# Mutating a helical minibinder against a prophage protein

The target was a prophage protein from Bacilli, or possibly one domain of it: MTKKPYTTWQVGKEEYKLKLTTSAVCKLEENLGVNIVKIFNFNDDFPLPPLKTMLYVLHGAITKYQHGLKFDDVMNIFDDYLDEGHDQMDLLMEVLIPLMQDSGFIPKEEKKAEKVKVLK

The starting binder had 92 residues: SEEEELEEIVEKAKKMLKKISEGSLIILRALLYKYFKIKFGKKFEDIDLLKVANRIVNRVEEAHKQGKGLEEIEEVFLKALEEEVEELEKEN

Predicted complex (target, then binder):
């Protein structure tokens, strides 16, 4: 089982638990008008997803375990993240892509498993 | 070692080519970004290395859309990777 119960997002001394539930995904896709996986599809002209879109996904994922957080709260948390020297690329690569993998919406890269062969 | 890590990334990337989907292409892009970050991260900005990764993914996606099989797509991938590496090495 490669699916984790949640992804962690560390900002300062706070640790936020993130999970894209079925309900959160359905609401996000309704509001954004696209499949959630397509949010992360970008090209040379737009090498990063729009920040607001990324923060909508983050807001959808953060409310499972941190009840009552509003979108404005997520924006403030992201400002703190930036103040620590992170950037939008870090949010994408270190938080949102693992979130999508952990929540089961994109495949995980296989860990190198030592093949046990009885060869002799 | 760096060479072993890079080879491991390429093997993981080749596994993503076996079943191309929007999800697998996103992972392919992330793997390629990591590859270029390891190999060239001291000399190039992160956003430029992501653009290199995107170009390779786009070539793989186009080959897939044209109906090419796995072996041909692997050839496209490896050729694109080689070409981008050579181009970045020339800019040093």
């Amino acid at each position: 089982m490669t699916k984790k119960p949640y992804t962690t997002w560390q900002v300062g001394k706070e640790e936020y638990k993130l999970k894209l539930t079925t309900s959160a995904v359905c609401k996000l896709e309704e509001n954004l008008g696209v499949n959630i996986v397509k949010i992360f599809n970008f090209n040379d002209d737009f090498p990063l997803p729009p920040l607001k879109t990324m923060l909508y996904v983050l807001h959808g994922a953060i409310t499972k375990y941190q009840h009552g957080l509003k979108f404005d709260d997520v924006m403030n948390i992201f400002d703190d993240y930036l103040d620590e020297g992170h950037d939008q690329m870090d949010l994408l690569m270190e938080v949102l892509i693992p979130l999508m993998q952990d929540s089961g919406f994109i495949p995980k890269e296989e860990k190198k498993a030592e093949k046990v062969k009885v060869l002799k | 070692s760096e060479e072993e890590e890079l080879e491991e990334i390429v093997e993981k990337a080749k596994k993503m080519l076996k079943k191309i989907s929007e999800g697998s292409l996103i992972i392919l892009r992330a793997l390629l970004y990591k590859y270029f970050k390891i190999k060239f991260g001291k000399k190039f900005e992160d956003i430029d290395l992501l653009k290199v990764a995107n170009r390779i993914v786009n070539r793989v996606e186009e080959a897939h859309k044209q109906g090419k099989g796995l072996e041909e797509i692997e050839e496209v991938f490896l050729k694109a990777l080689e070409e981008e590496v050579e181009e970045l090495e020339k800019e040093n």

The site on the target combined hydrophobic helix residues, including Phe40, Met89 and Met93, with loops bearing Phe42, Pro47 and Glu109. Three binder helices faced it. All structures and binding effects described here were computed, not measured.

## Variant 1: K15Q

Lys15, in the binder's first helix, only grazed the target's Glu110. With glutamine there, predicted affinity increased, and this became the baseline, the design to beat. Gln15 brushed the target's Glu109 and Glu110, while binder Arg29 gained a hydrogen bond to the target backbone at Phe40. Those light local contacts did not explain the gain.

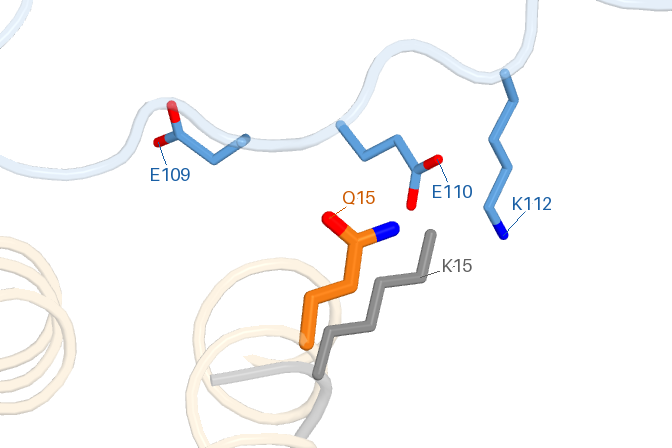
K15Q near target Glu109, Glu110 and Lys112, with the old side chain gray, the new one orange and target residues blue. Only one of the repeated predictions is pictured each time, with dashes for its possible hydrogen bonds; the text follows the consensus of the predictions, so the two can differ.

## Variant 2: E22D, I26L, N54W

In helix 2, Glu22 rested on the target's Lys38, and Ile26 on its Val37, Phe40 and Asn41; in helix 3, Asn54 skimmed its Asn43 and Asp44. The variant was a poorer predicted binder. Asp22 kept its partner and Trp54 lay against target residues 42 to 44, but Leu26 retained only Phe40. Binder Ile27 also lost the target's Gln101, so looser helix 2 packing may have contributed.

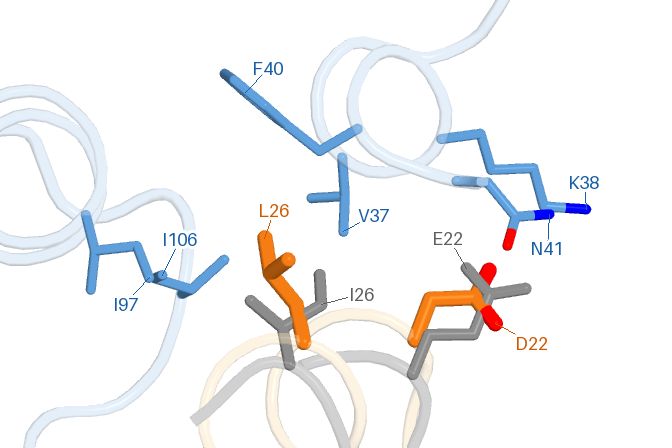
I26L and E22D with target Val37, Lys38, Phe40 and Asn41.

## Variant 3: E8D, K18E

Neither Glu8 nor Lys18, both in helix 1, touched the target consistently. Mutating them brought a predicted gain, and both changes were kept. The new residues had no steady partners either, but binder Gln15 now packed against the target's Glu110 and hydrogen-bonded to its backbone, suggesting an indirect effect.

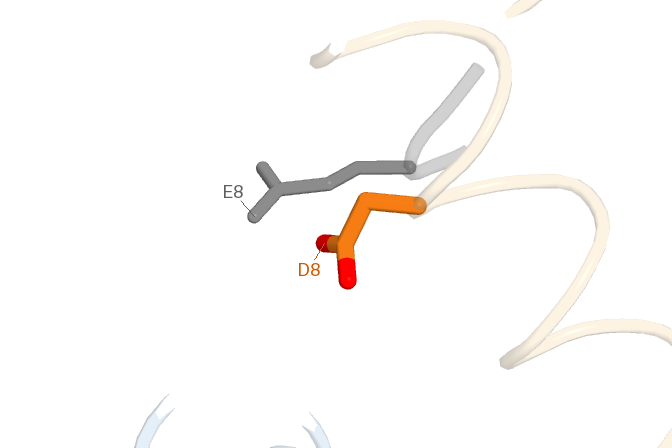
E8D, with no target residue close enough to draw.

## Variant 4: D46S, L50H

In helix 3, Asp46 sat near a like charge, the target's Asp87, and Leu50 lay against its Pro47 and Met89. Predicted affinity decreased sharply. The complex could not be modelled reliably, so no new contacts could be assigned and the cause stayed open.

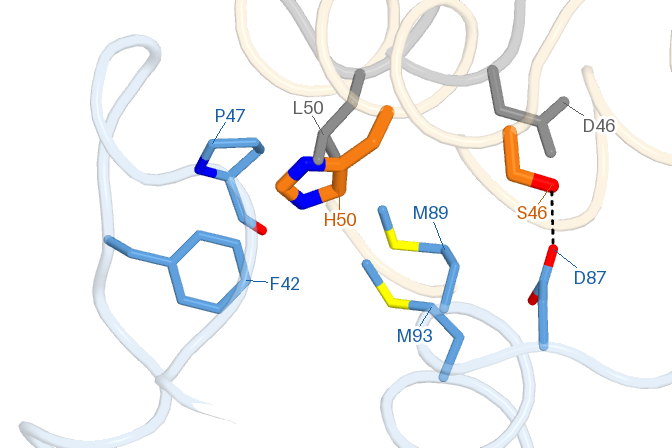
L50H and D46S with target Phe42, Pro47, Asp87 and Met89.

## Variant 5: S24N, I47M, N54Q

Ser24 of helix 2 grazed the target's Pro107, while Ile47 and Asn54 of helix 3 leaned on its Pro47 and Phe42, respectively. The result was a large predicted loss. Asn24 and Met47 kept the old contacts, but Gln54 left Phe42 and merely brushed the target's Asn43. The longer amide may have fitted poorly, though it was not tested alone.

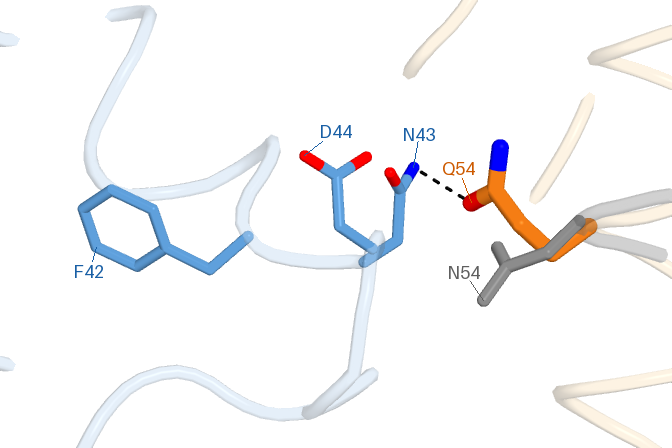
N54Q beside target Phe42, Asn43 and Asp44.

## Variant 6: K12E, K51A

Lys12 in helix 1 lay against the target's Glu109, and Lys51 in helix 3 lightly touched its Asp44. This was a far poorer predicted binder, with no dependable binding geometry. Both mutations removed positive charge near acidic residues, and Glu12 could have added repulsion.

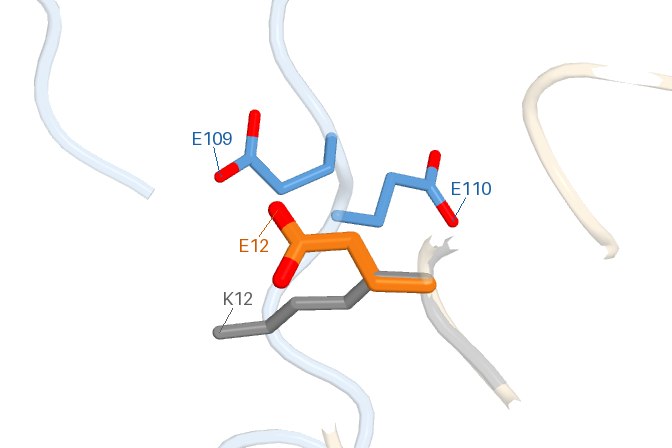
K12E near target Glu109 and Glu110, with the variant laid onto the earlier pose.

## Variant 7: Y33V, N54H

Tyr33 of helix 2 covered the target's Met89 and Met93, and Asn54 rested on its Phe42. Predicted affinity decreased. His54 hydrogen-bonded to the target backbone at Phe42 and packed against Asn43, but Val33 reached only Met93. Losing a broad ring over the flexible methionines plausibly cost something.

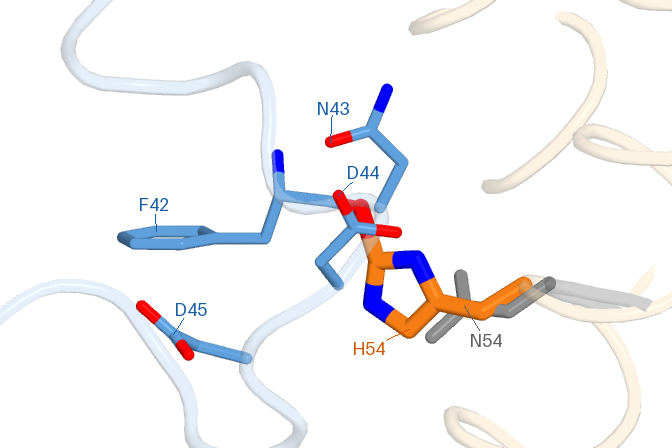
N54H with target Phe42, Asn43, Asp44 and Asp45.

## Variant 8: N54L

Here Asn54, the neighbor of the target's Phe42, changed alone to a hydrophobic residue of similar size. A predicted loss followed, even though Leu54 touched the target's Pro47 as well as Phe42. Perhaps a compact amide better suited this partly polar loop, which would also fit the tryptophan, glutamine and histidine variants.

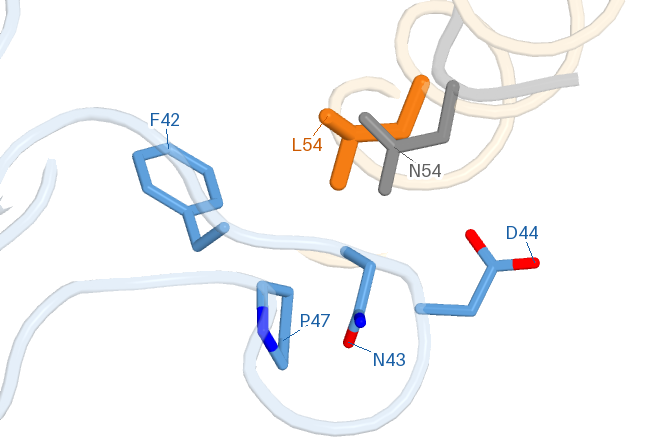
N54L among target Phe42, Asn43, Asp44 and Pro47.

## Variant 9: D8E, R29N

Asp8 had no steady partner, while Arg29 of helix 2 lay on the target's Phe42. Predicted affinity fell steeply. Glu8 stayed clear of the target and Asn29 still met Phe42, but binder Gln15 lost its packing and hydrogen bond with the target's Glu110. Those contacts had appeared when Asp8 arrived, hinting at a link.

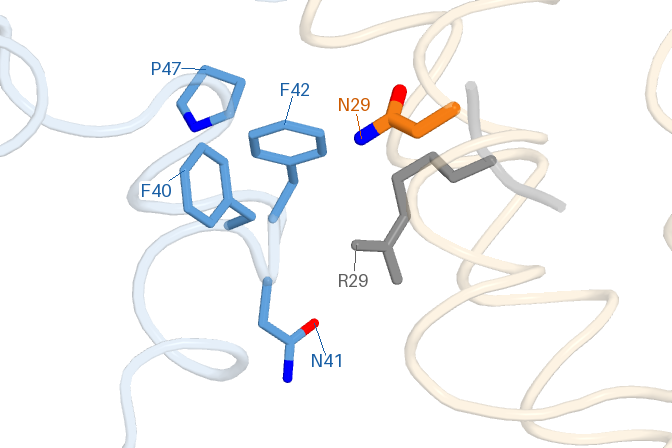
R29N with target Phe40, Asn41, Phe42 and Pro47.

## Variant 10: E22D, R29G, L50F

Glu22 formed a salt bridge with the target's Lys38, Arg29 rested on its Phe42, and Leu50 met its Pro47 and Met89. The variant was a better predicted binder and became the baseline.

Asp22 preserved the salt bridge, and Gly29 had no steady contact. Phe50 spread across the target's Phe42, Pro47, Leu48, Met89, Leu92 and Met93, while binder Ile26 gained target Phe42 and Ile97. Removing the arginine may have let hydrophobic surfaces close together, but no single mutation could be credited.

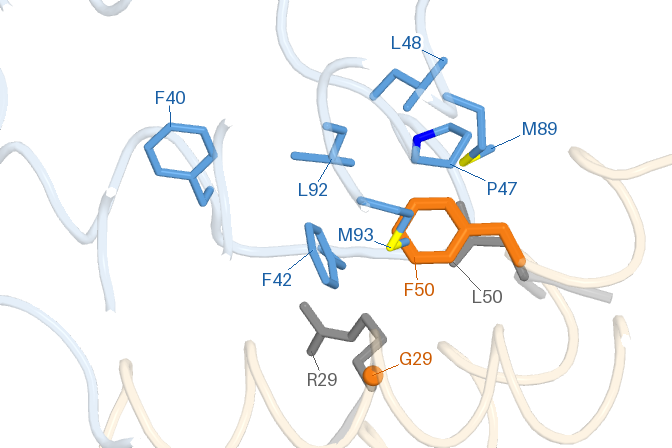
L50F and R29G with target Phe42, Pro47, Leu48, Met89, Leu92 and Met93.

## Variant 11: D46S, F50H

Asp46 still faced the target's Asp87, and Phe50 filled the hydrophobic patch around its Met89. Changing both gave a predicted loss. Ser46 just reached Met89. His50 hydrogen-bonded to the target backbone at Pro47 and packed against Phe42, Pro47 and Met89, but gave up Leu48, Leu92 and Met93. Binder Ile26 lost Phe42 too, so thinner packing was a plausible cause.

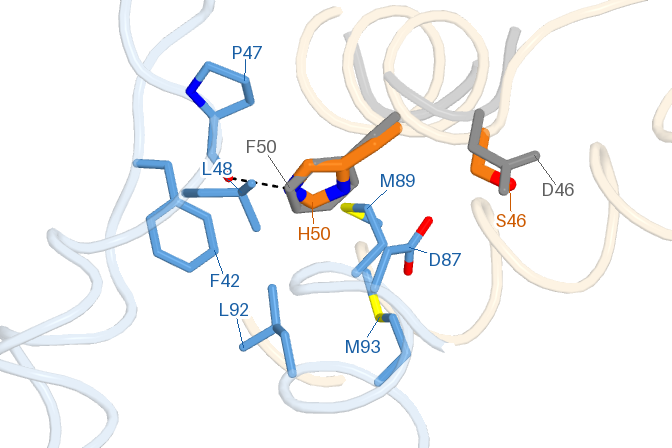
F50H and D46S with target Phe42, Pro47, Asp87 and Met89.

## Variant 12: S24A, L31V

Ser24 and Leu31 of helix 2 only skimmed the target's Pro107 and Glu109, respectively. This was a poorer predicted binder. Ala24 still grazed Pro107 and Val31 packed against Glu109, but binder Gln15 stopped packing on the target's Glu110, suggesting that this loop had been disturbed.

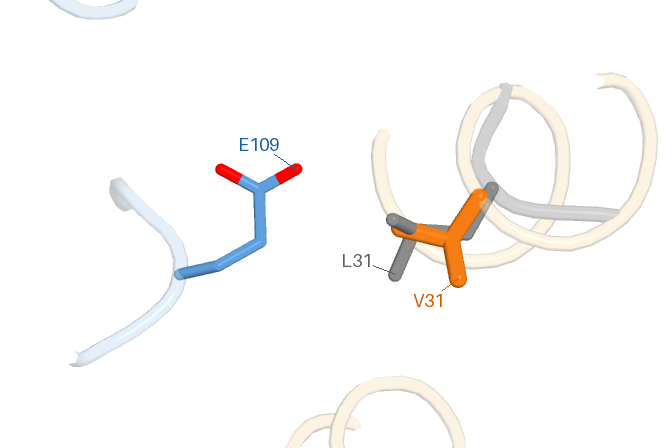
L31V beside target Glu109.

## Variant 13: F50H

Phe50, seated among the target's Phe42, Pro47 and nearby hydrophobic residues, was now replaced alone. Predicted affinity decreased greatly. His50 again traded Leu48, Leu92 and Met93 for a backbone hydrogen bond at Pro47, and binder Gln15 and Ile26 both lost packing. In this background the smaller, polar ring apparently could not compensate. The milder loss in variant 11 suggested that D46S had helped, perhaps by easing repulsion.

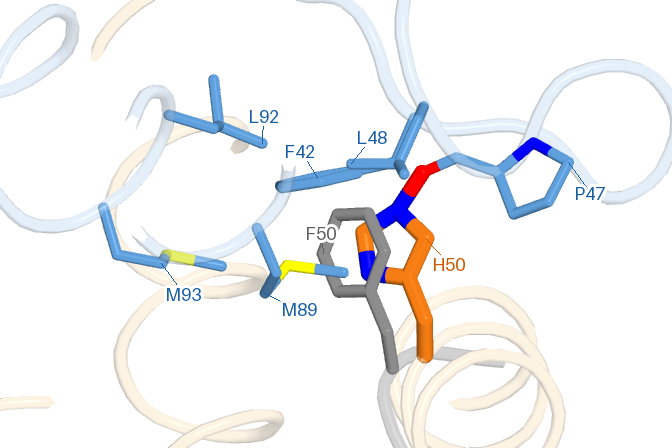
F50H among target Phe42, Pro47, Leu48, Met89, Leu92 and Met93.

## Variant 14: G29Y, R55F

Gly29 had no steady contact, and Arg55 of helix 3 brushed the target's Asp44. Installing aromatic rings at both caused a large predicted loss. Tyr29 reached the target's Pro47, whereas Phe55 found no regular partner. Binder Ile47, Phe50 and Asn54 lost target Leu48, Leu92 and Phe42, respectively, although Ile47 gained target Phe46. Bulk at 29 may have displaced helix 3.

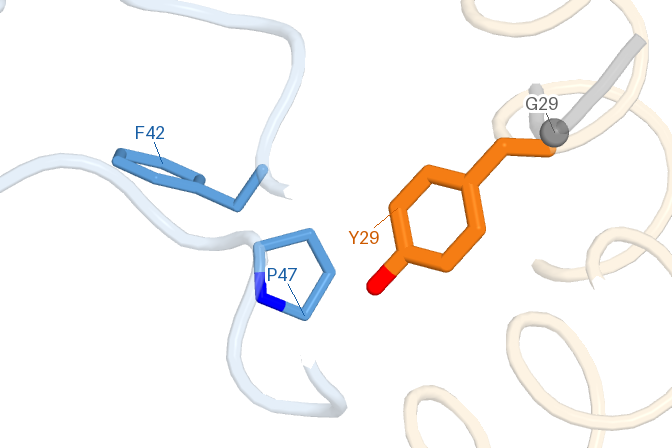
G29Y with target Phe42 and Pro47.

## Variant 15: D22E, D46L, K51R

Asp22 was paired with the target's Lys38, Asp46 lay near its Asp87, and Lys51 rested on its Pro47. The variant was a much poorer predicted binder. Glu22 and Arg51 kept their partners, Leu46 had no steady one, and binder Gln15 lost packing with the target's Glu110. Little in these contacts explained so large a drop.

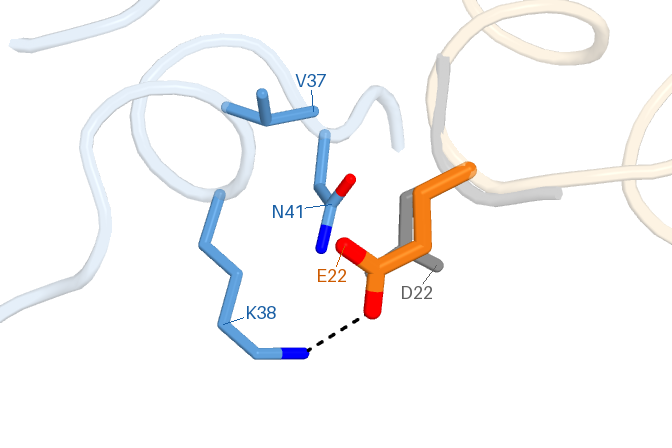
D22E with target Val37, Lys38 and Asn41.

## Variant 16: S24K, I26L

Ser24 grazed the target's Pro107, and Ile26 nestled among its Val37, Phe40, Phe42 and Ile97. Predicted affinity dropped markedly. Lys24 still only brushed Pro107. Leu26 kept the phenylalanines and gained the target's Ile106, but lost Val37 and Ile97. As in variant 2, isoleucine's branching may have fitted better, though leucine was never tried alone.

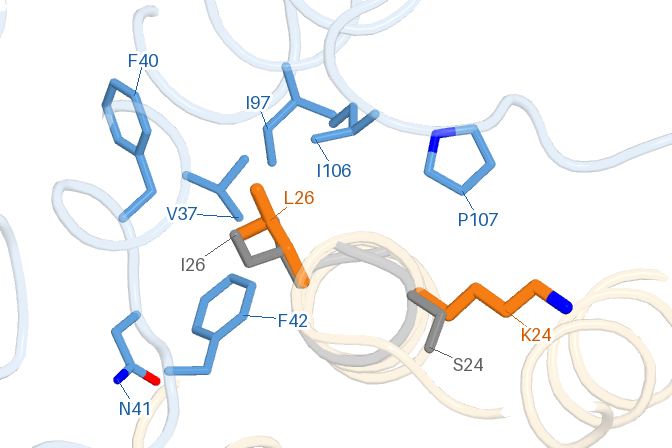
I26L and S24K with target Val37, Phe40, Phe42, Ile97, Ile106 and Pro107.

## Variant 17: Q15E, D22E

Gln15 packed against the target's Glu110 and hydrogen-bonded to its backbone, while Asp22 bridged to its Lys38. The outcome was a predicted loss. Glu22 kept the salt bridge with less packing, and Glu15 only skimmed the target's Glu109, Glu110 and Lys115. A carboxylate cannot donate a hydrogen bond as an amide can, and was probably unwelcome beside glutamates.

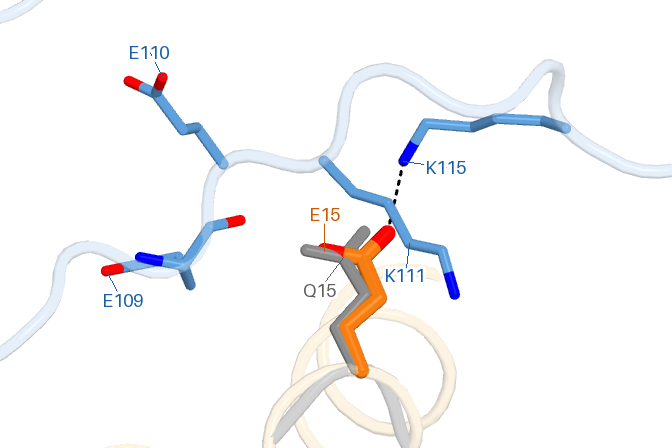
Q15E near target Glu109, Glu110 and Lys115, with the old binder laid onto the new pose.

## Variant 18: K12Y, N58R

Lys12 rested on the target's Glu109, and the binder's Asn58 lightly touched target Phe42 and Asp44. This was a far poorer predicted binder. Tyr12 did hydrogen-bond to the Glu109 backbone, and Arg58 formed a salt bridge with Asp44. However, binder Gln15 and Met16 lost packing with Glu110 and Glu109, so the new bonds may have come at the expense of helix 1's fit.

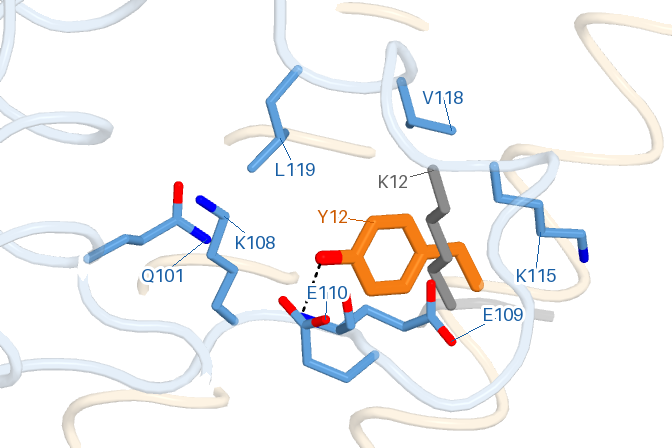
K12Y with target Lys108, Glu109 and Glu110.

## Variant 19: I27V, F50H

Ile27 of helix 2 lay against the target's Gln101 and Ile106, and Phe50 occupied the patch between its Phe42 and Met93. Predicted affinity increased, and both mutations were kept.

Val27 retained its partners and added the target's Pro107, which binder Met16 now reached too. His50 made the Pro47 backbone hydrogen bond and packed against Phe42, Pro47, Met89 and, this time, Met93, although binder Ile26 again lost Phe42. Since F50H alone had brought a large predicted loss, I27V made the difference in this pairing. The smaller side chain may have allowed closer seating.

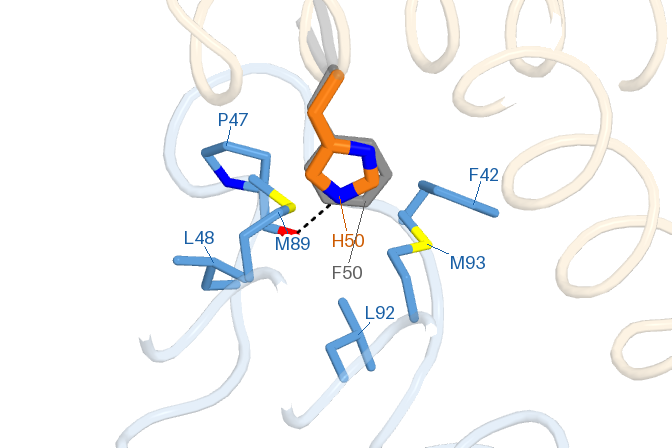
F50H with target Phe42, Pro47, Leu48, Met89, Leu92 and Met93.

## What the predictions favored

Variant 19 was the best design overall, a far better predicted binder than the start, with a confidently modelled interface. It carried E8D, K15Q, K18E, E22D, I27V, R29G and L50H: SEEEELEDIVEKAKQMLEKISDGSLIVLGALLYKYFKIKFGKKFEDIDLHKVANRIVNRVEEAHKQGKGLEEIEEVFLKALEEEVEELEKEN

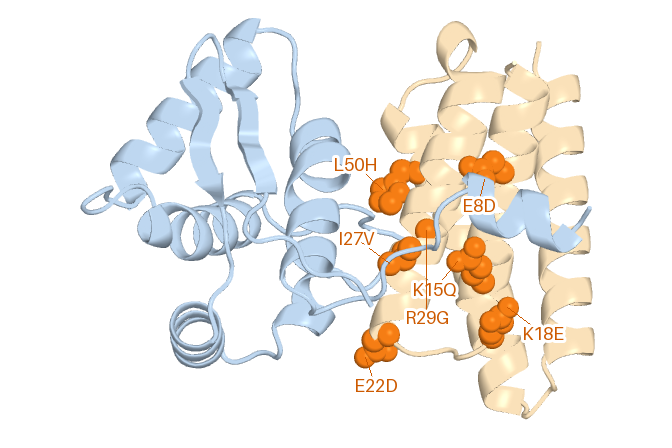
The final complex, with the target pale blue, the binder pale orange and side chains differing from the start as orange spheres.

The predictions favored a hydrophobic center on helix 2: Ile26 against the target's Val37, Phe40 and Ile97, a small Val27 against its Ile106 and Pro107, and a broad Tyr33 over its methionines. Glycine at 29 accompanied a ring at 50, facing the target's Phe42 and Pro47. Phenylalanine was preferred there with Ile27, while histidine improved on that design only alongside Val27.

Around this center, they favored polar partners: Lys12 by the target's Glu109, neutral Gln15 at its Glu110 backbone, acidic Asp22 opposite its Lys38, and compact Asn54 by its Phe42.

They disfavored acids at 12 and 15, leucine at 26, tyrosine at 29 and every replacement tried at 54, although most of these were tested only in combination. Above all, they argued against adding a contact at the cost of packing already in place.